A leucine sits in a loop between a second leucine and a cysteine, part of a largely nonpolar patch bordered by charged side chains. This patch was the binding site on the target, a STAS/SEC14 domain-containing protein from Massilia.

Target sequence: MSKFRPHGNYKLRLDGRILVSDLQGPWNLELVDAWMRAAYPMVKELAATGPHVHLTVVTGSLLCTPESLDRLTEVIVYTTAHMKCVGNPVVAAAEVEGRALFEPMYARIYDGSPPRGLFYDIETAKTWALELLAKEGF

Starting design, a helical minibinder of 79 residues: SEEEEISLDLEDFLFRILSLFEMVAWVMEKDGDEVDFDELEEITDDEAEKIAKKYGVDDEVRRALKDFIRKLFREFRRR

Folding the sequences together gives this model.
């Protein structure tokens, strides 16, 4: 058995100009592709009227496959350049599986652009997201 | 079923363990020059132990994981 079944679950919700992804890990590429397909119309609508922040809230696990990380990097680059994404905060409680490993990976994936942060709680991340939007006049 | 199929628990365990090791390899490839090997090895060992406890694997498998991690990081330190 050399192939894994699809892993991971997501839900999308809008909180004003913050697109929130509730992500339950671990995940592989199938999750990222499904998420991209579902998120695109929401991001397109936001981009038509101004900037947005993509806030990811992770439960369960931060473990994932390298190809899913590569795809996420591509999405971040594209949405920053073309769809007015101005930040990509991630929220994961301290006990989320793989968090200690994810911290250095997160720093590398985003390379400091757009603004990024790894948070323990959603309220702190949301306050930070609102600050980014305020800097854009929103 | 009495068929010798991979259970969902076994697949989930393998997915998490392999994902852990693939993520570690990714960190080494992208950030190897800035990595504290002792810290990364400790993180890897701790995460593997948490996964092993979650799935209740026997002591033989737990020892094999620790041995593999030790060998993996010995190789990383040589590069």
């Amino acid at each position: 058995m050399s192939k894994f079944r699809p892993h991971g679950n997501y839900k999308l919700r809008l909180d004003g100009r913050i697109l929130v992804s509730d992500l339950q890990g671990p995940w592989n590429l199938e999750l990222v592709d499904a998420w991209m397909r579902a998120a695109y119309p929401m991001v397109k609508e936001l981009a038509a009227t101004g900037p947005h922040v993509h806030l990811t809230v992770v439960t369960g696990s931060l473990l994932c496959t390298p190809e899913s990380l590569d795809r996420l990097t591509e999405v971040i680059v594209y949405t920053t350049a073309h769809m007015k994404c101005v930040g990509n905060p991630v929220v994961a409680a301290a006990e989320v599986e793989g968090r200690a490993l994810f911290e250095p990976m997160y720093a590398r994936i985003y390379d400091g652009s757009p603004p990024r942060g790894l948070f323990y709680d959603i309220e702190t991340a949301k306050t930070w997201a609102l600050e980014l939007l305020a800097k854009e006049g929103f | 079923s009495e068929e010798e199929e991979i259970s969902l628990d076994l697949e989930d365990f393998l997915f998490r363990i392999l994902s852990l090791f693939e993520m570690v390899a990714w960190v080494m490839e992208k950030d190897g020059d800035e990595v504290d090997f002792d810290e990364l090895e400790e993180i890897t060992d701790d995460e593997a132990e948490k996964i092993a406890k979650k799935y209740g694997v026997d002591d033989e498998v737990r020892r094999a994981l620790k041995d593999f991690i030790r060998k993996l990081f010995r190789e990383f330190r040589r590069r």

The binder's first helix lay along the site, which included the loop leucine, Leu63, and its second helix reached the target around Gly98 and Leu101. All mutations were made in the binder. The structures and changes in binding described here were computed, and none was measured.

## Variant 1: Glu22 and Lys50

With Glu22 to Gly in the first helix and Lys50 to Arg in the second, the modelled interface improved, and both mutations were kept. Glu22 had rested against the target's Pro66, which glycine hardly reached, and position 50 made no lasting contact with either side chain. Elsewhere, the binder's Lys30 gained a salt bridge to the target's Asp70, while Asp12 lost one to the target's Arg5. These contacts did not clearly explain the gain.

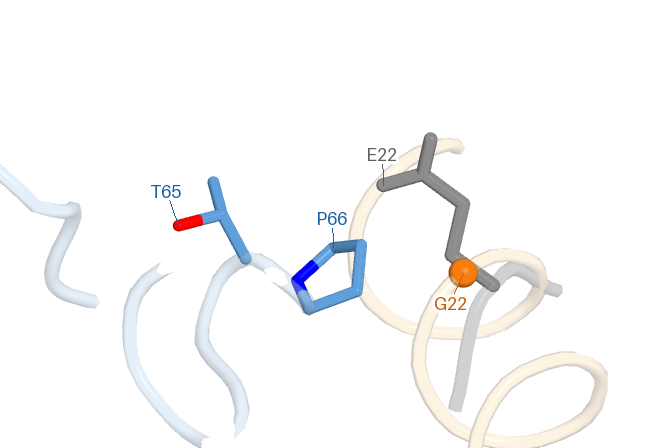
Glu22 to Gly near Thr65 and Pro66, with the old side chain gray, the new one orange and target residues blue. The close-ups each come from a single predicted structure, whose polar contacts are dashed; the discussion ignores those that don't recur across predictions.

## Variant 2: Phe15 and Ser19

Phe15 to Val with Ser19 to Thr, both in the first helix, was strongly disfavored by the calculation. The phenylalanine ring had nestled against the target's His7, Pro26, Trp27, Asn28 and Thr65, whereas valine only grazed His7. Threonine kept serine's contact with the target's Cys64 and added Leu63. Losing the ring was the likelier cause, although the mutations were not separated.

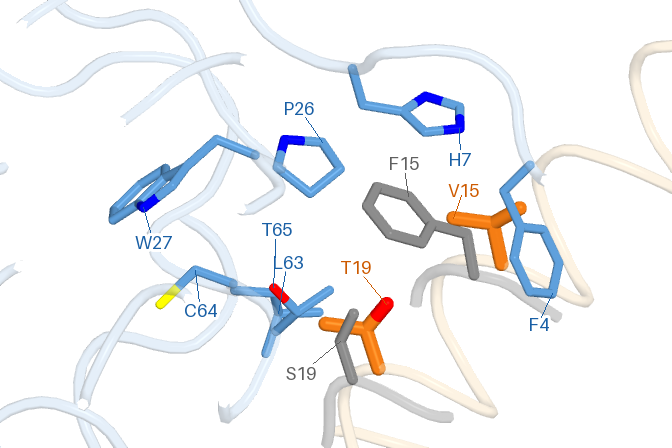
Phe15 to Val and Ser19 to Thr, with target residues including His7, Pro26, Trp27 and Cys64.

## Variant 3: Ser19 and Asp31

A variant combining Ser19 to Glu with Asp31 to Ser ranked far lower, and no reliable bound arrangement was found. Ser19 had lain against the target's Cys64, and Asp31, in the loop after the first helix, had formed a salt bridge with the target's Arg108. Burying a carboxylate against an uncharged loop could have been costly, but the removal of Asp31 may also have contributed.

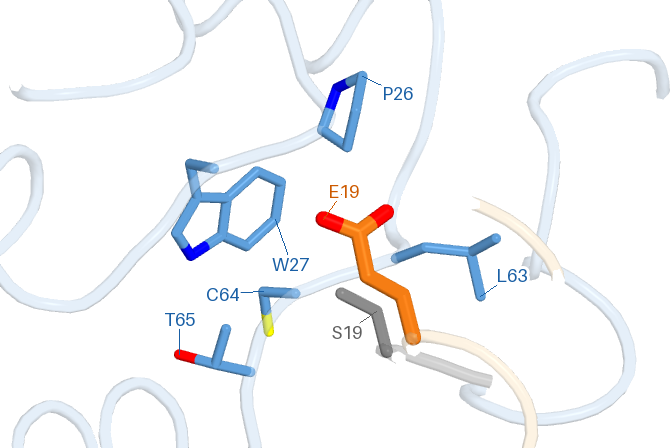
Ser19 to Glu beside the target's Leu63, Cys64 and Thr65.

## Variant 4: Ser1 and Trp26

Changing Ser1 to Asn and Trp26 to Tyr gave a design predicted to bind more weakly. The terminal residue stayed clear of the target. In the first helix, tyrosine preserved tryptophan's hydrogen bond to the target's Asp70 and its contacts with Pro66, Leu69 and Ile109, but not Met105. The binder's Lys30 also lost its salt bridge. The smaller ring may have filled this mostly nonpolar surface less well.

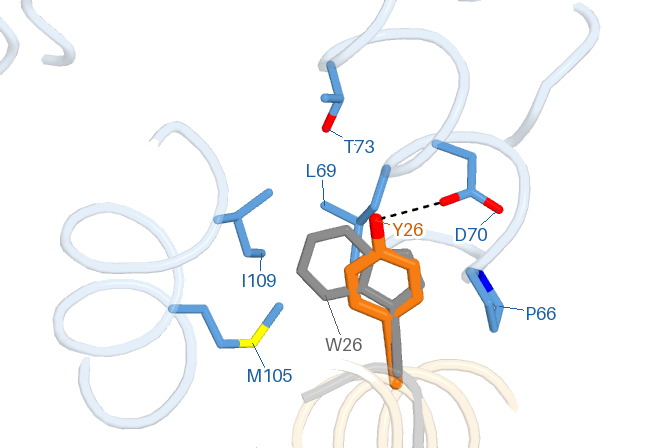
Trp26 to Tyr among target residues including Pro66, Leu69, Asp70, Met105 and Ile109.

## Variant 5: Val27

Val27 to Phe was favored by the calculation and became part of the best design so far. From its place in the first helix, valine had reached only the target's Met105, while phenylalanine spanned Pro104, Met105 and Ile109. Because this mutation stood alone, the gain belonged to it, probably because the ring buried nonpolar surface that valine had left uncovered.

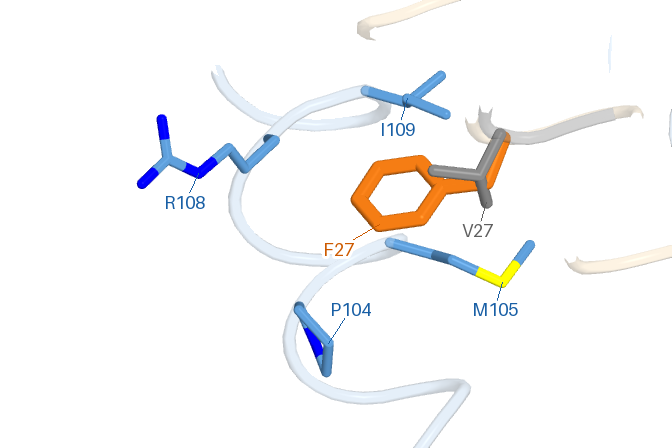
Val27 to Phe against the target's Pro104, Met105, Arg108 and Ile109.

## Variant 6: Glu11 and Met23

The modelled interface deteriorated sharply with Glu11 to Arg and Met23 to Phe, and the binder could no longer be placed with confidence. Both lay in the first helix. Glu11 had only brushed the target's His7, but Met23 had fitted among Leu63, Cys64, Leu69, Leu101 and Met105. A rigid ring may not have suited a space occupied by flexible methionine, though an effect of the new arginine could not be excluded.

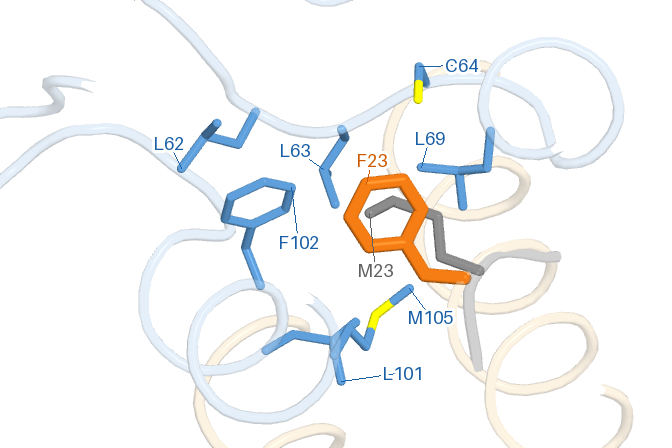
Met23 to Phe among target residues including Leu63, Cys64, Leu69, Leu101 and Met105.

## Variant 7: Arg16 and Asp45

Arg16 to Ser, paired with Asp45 to Leu, was predicted to bind much more weakly. Arginine had extended from the first helix across the target's Pro26 and Leu63 to form a salt bridge with Glu97, and serine scarcely reached any of them. Position 45, in the second helix, had no stable contact before or after, which pointed to the lost arginine as the likely cause.

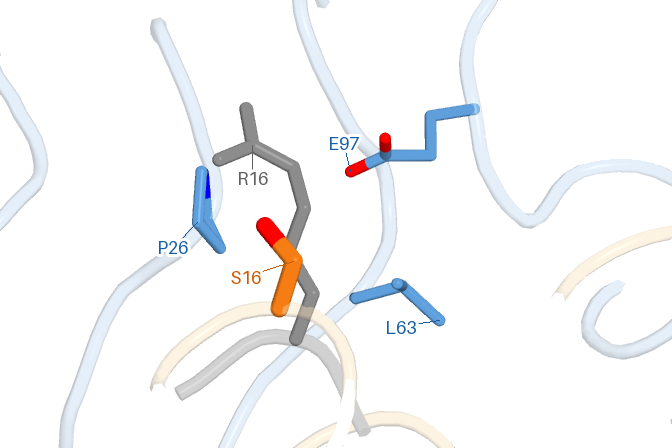
Arg16 to Ser near the target's Pro26, Leu63 and Glu97.

## Variant 8: Asp9 and Leu20

Asp9 to Leu and Leu20 to Ile, both in the first helix, together ranked higher and were carried forward. Position 9 remained off the interface. Leu20 had touched the target's Leu63, and isoleucine reached Leu101 as well, while the binder's Lys54 gained a salt bridge to the target's Glu97. Isoleucine's branching may have fitted the two leucines better, but neither mutation was tried alone.

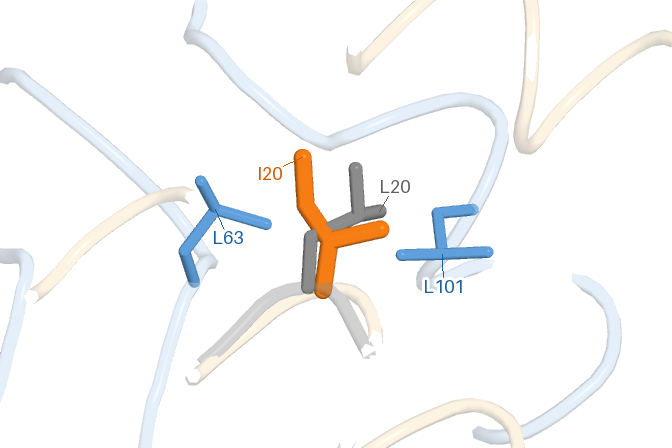
Leu20 to Ile with the target's Leu63 and Leu101.

## Variant 9: Lys30 and Leu40

Lys30 to Tyr with Leu40 to Phe left the ranking about the same, and neither was adopted. At the end of the first helix, lysine's salt bridge to the target's Asp70 and backbone hydrogen bond to Arg108 gave way to tyrosine's contact with Ile109 and hydrogen bond to the Tyr110 backbone. In the second helix, leucine had just reached the target's Leu101, whereas phenylalanine covered Leu101, Pro104 and Met105. Gains and losses may have cancelled.

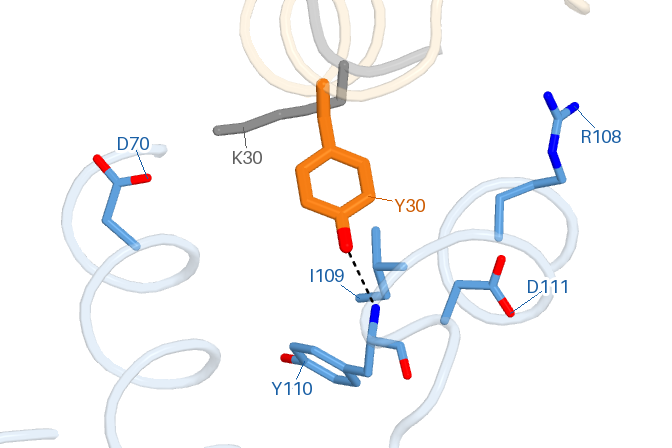
Lys30 to Tyr near the target's Asp70 and the stretch from Arg108 to Asp111.

## Variant 10: Arg16 and Val24

The calculation strongly disfavored Arg16 to His combined with Val24 to Ala. Histidine still touched the target's Pro26, but it lost Leu63 and offered Glu97 a hydrogen bond in place of a salt bridge. Val24, further along the first helix, had lightly touched the target's Leu101 and Met105, and alanine grazed only Met105. Either shortened side chain could have contributed.

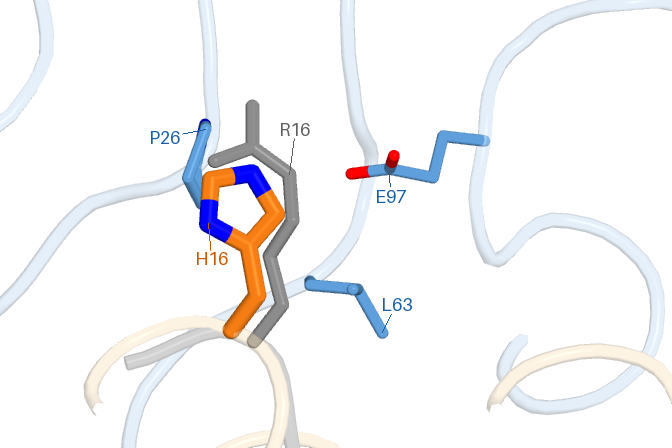
Arg16 to His beside the target's Pro26, Leu63 and Glu97.

## Variant 11: Ser19

Ser19 to Leu made no appreciable difference to predicted binding, so serine stayed. Leucine added the target's Pro26 and Thr65 to the existing contacts with Leu63 and Cys64, but the binder's Phe15 lost its contacts with the target's Trp27 and Thr65. The larger residue seemed to take surface from its neighbor. Its tolerance also suggested that size alone had not been the difficulty with glutamate here.

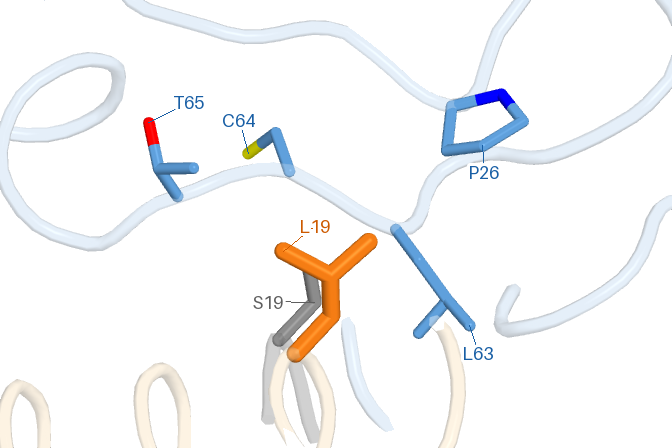
Ser19 to Leu against the target's Pro26, Leu63, Cys64 and Thr65.

## Variant 12: Arg16

On its own, Arg16 to His ranked lower than the best design so far. Histidine retained contact with the target's Pro26 and Leu63, but again exchanged the Glu97 salt bridge for a hydrogen bond. A shorter, mostly neutral side chain was presumably a poorer partner for that carboxylate. The drop was smaller than in variant 10, implying that Val24 to Ala had added to the loss there.

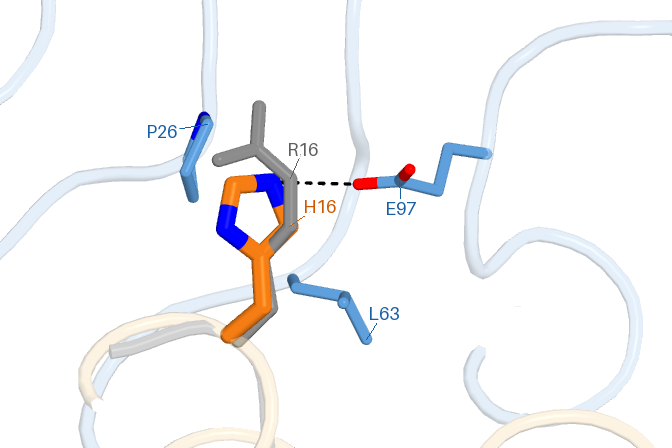
Arg16 to His with the target's Pro26, Leu63 and Glu97.

## Variant 13: Arg16 and Arg63

When Arg16 to His was joined by Arg63 to Glu in the binder's third helix, the design ranked about level with the best so far and was not retained. Histidine made the same contacts as in variant 12, and position 63 had no steady contact with the target. The binder's Glu11 and Leu14 gained contact with the target's Phe4, and its Asp12 paired with the target's Arg5. The second mutation apparently offset the histidine, by an indirect route the contacts did not reveal.

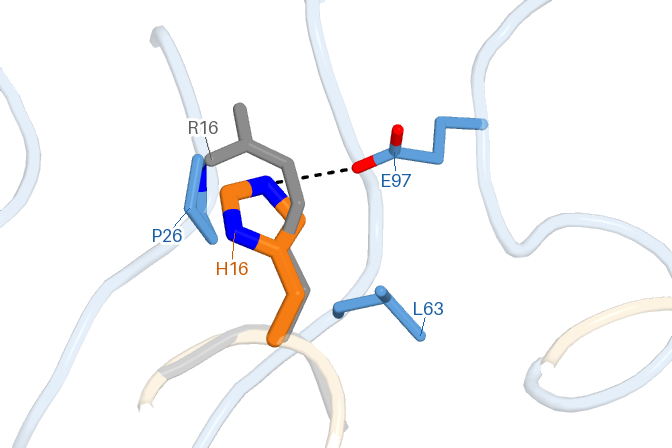
Arg16 to His near the target's Pro26, Leu63 and Glu97.

## Variant 14: Glu47

With Glu47 to Gln, in the second helix, the modelled interface deteriorated greatly. Glutamate had lain against the target's Gly98 and hydrogen-bonded to its backbone. Glutamine lost both interactions and bonded to Glu97 instead. The two side chains are nearly the same size, so the charged carboxylate, a strong acceptor for a backbone NH, was probably what mattered.

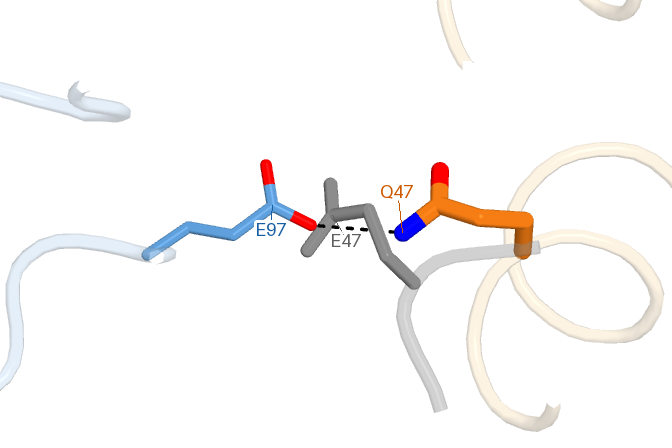
Glu47 to Gln near the target's Glu97, with the old binder laid onto the new pose.

## Variant 15: Lys54

Lys54 to Arg was neither favored nor disfavored, and lysine was kept. Both residues formed a salt bridge from the second helix to the target's Glu97, suggesting that either long, positive side chain could serve.

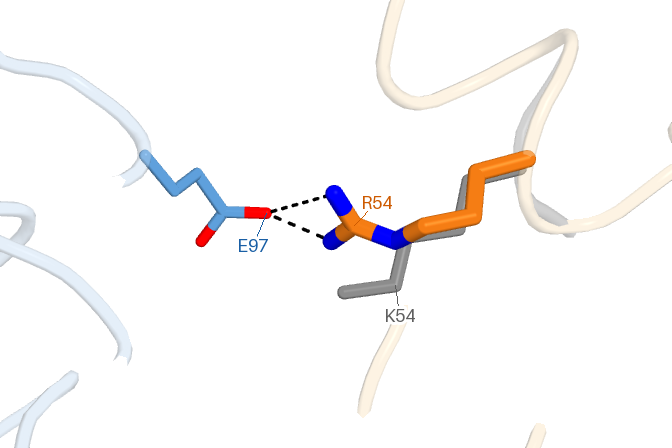
Lys54 to Arg beside the target's Glu97.

## Variant 16: Asp31

Predicted binding was essentially unchanged by Asp31 to His, which was not carried forward. Histidine lay against the target's Arg108 as aspartate had, and the binder's Glu34 formed a new salt bridge with that arginine. This loop position did not appear to need an acid, perhaps because another was close by.

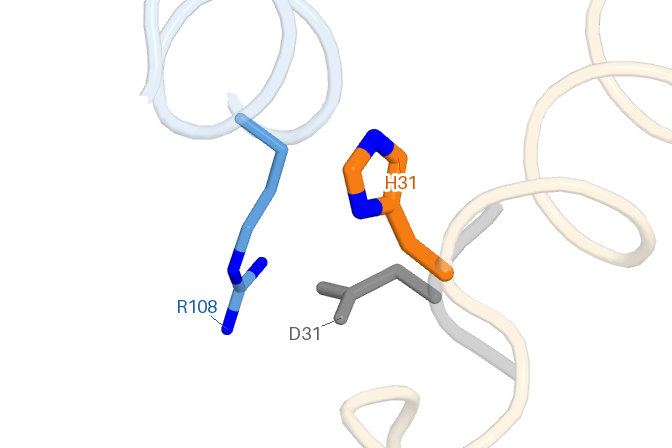
Asp31 to His next to the target's Arg108.

## Variant 17: Lys30

After Lys30 to Arg, the design ranked much as before, and lysine remained. Arginine maintained the salt bridge to the target's Asp70, although the backbone hydrogen bond to Arg108 disappeared. Together with the tyrosine variant, this suggested a permissive position.

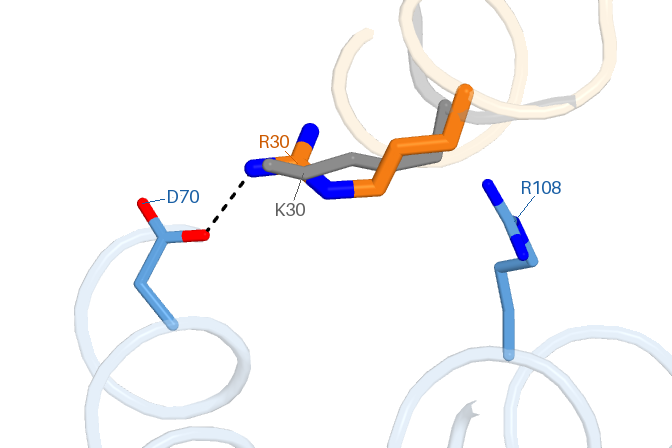
Lys30 to Arg with the target's Asp70 and Arg108.

## Variant 18: Arg16 and Ile20

Arg16 to Phe with Ile20 to Val ranked far lower. Phenylalanine touched the target's Pro26 and Glu97, but lost Leu63 and could form no salt bridge. Valine still reached the target's Leu63 and Leu101, with a smaller side chain than isoleucine. The missing charge fitted the earlier losses at position 16, though valine may have shared the cost.

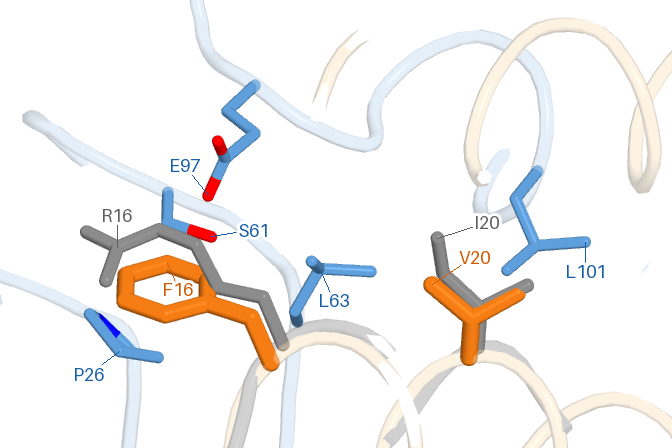
Arg16 to Phe and Ile20 to Val, with target residues including Pro26, Leu63, Glu97 and Leu101.

## The final design

Variant 8 was the best design overall. It carried Asp9 to Leu, Leu20 to Ile, Glu22 to Gly, Val27 to Phe and Lys50 to Arg, and was predicted to bind far more tightly than the starting design, with a confidently modelled interface.

Final sequence: SEEEEISLLLEDFLFRILSIFGMVAWFMEKDGDEVDFDELEEITDDEAERIAKKYGVDDEVRRALKDFIRKLFREFRRR

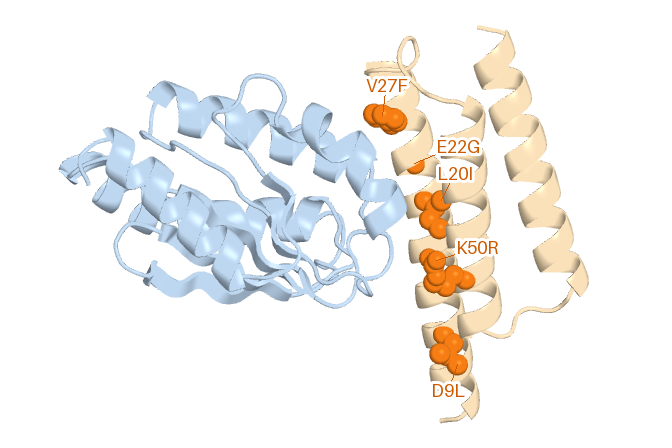
The final complex, with the target pale blue, the binder pale orange and side chains that differ from the start shown as orange spheres.

The predictions favored a nonpolar face along the binder's first helix. It placed Phe15 against the target's Pro26 and Trp27, Ile20 against the target's Leu63 and Leu101, and flexible Met23 among the target's Leu63, Leu69 and Met105. The binder's Trp26 combined a broad ring with a hydrogen bond to the target's Asp70, and its Phe27 covered the target's Pro104 and Met105. Of these choices, only Phe27 was established by a single mutation.

Around that face, the calculation favored two charged binder residues: Arg16, paired with the target's Glu97, and Glu47, bonded to the target's Gly98 backbone. Binder positions 30, 31 and 54 accepted the alternatives tried, and position 19 accepted serine or leucine. The clearest changes to avoid were neutralizing Glu47 and replacing Arg16. On the weaker evidence of paired mutations, the predictions also argued against smaller side chains at binder positions 15, 24 and 26, a ring at 23 and a negative charge at 19.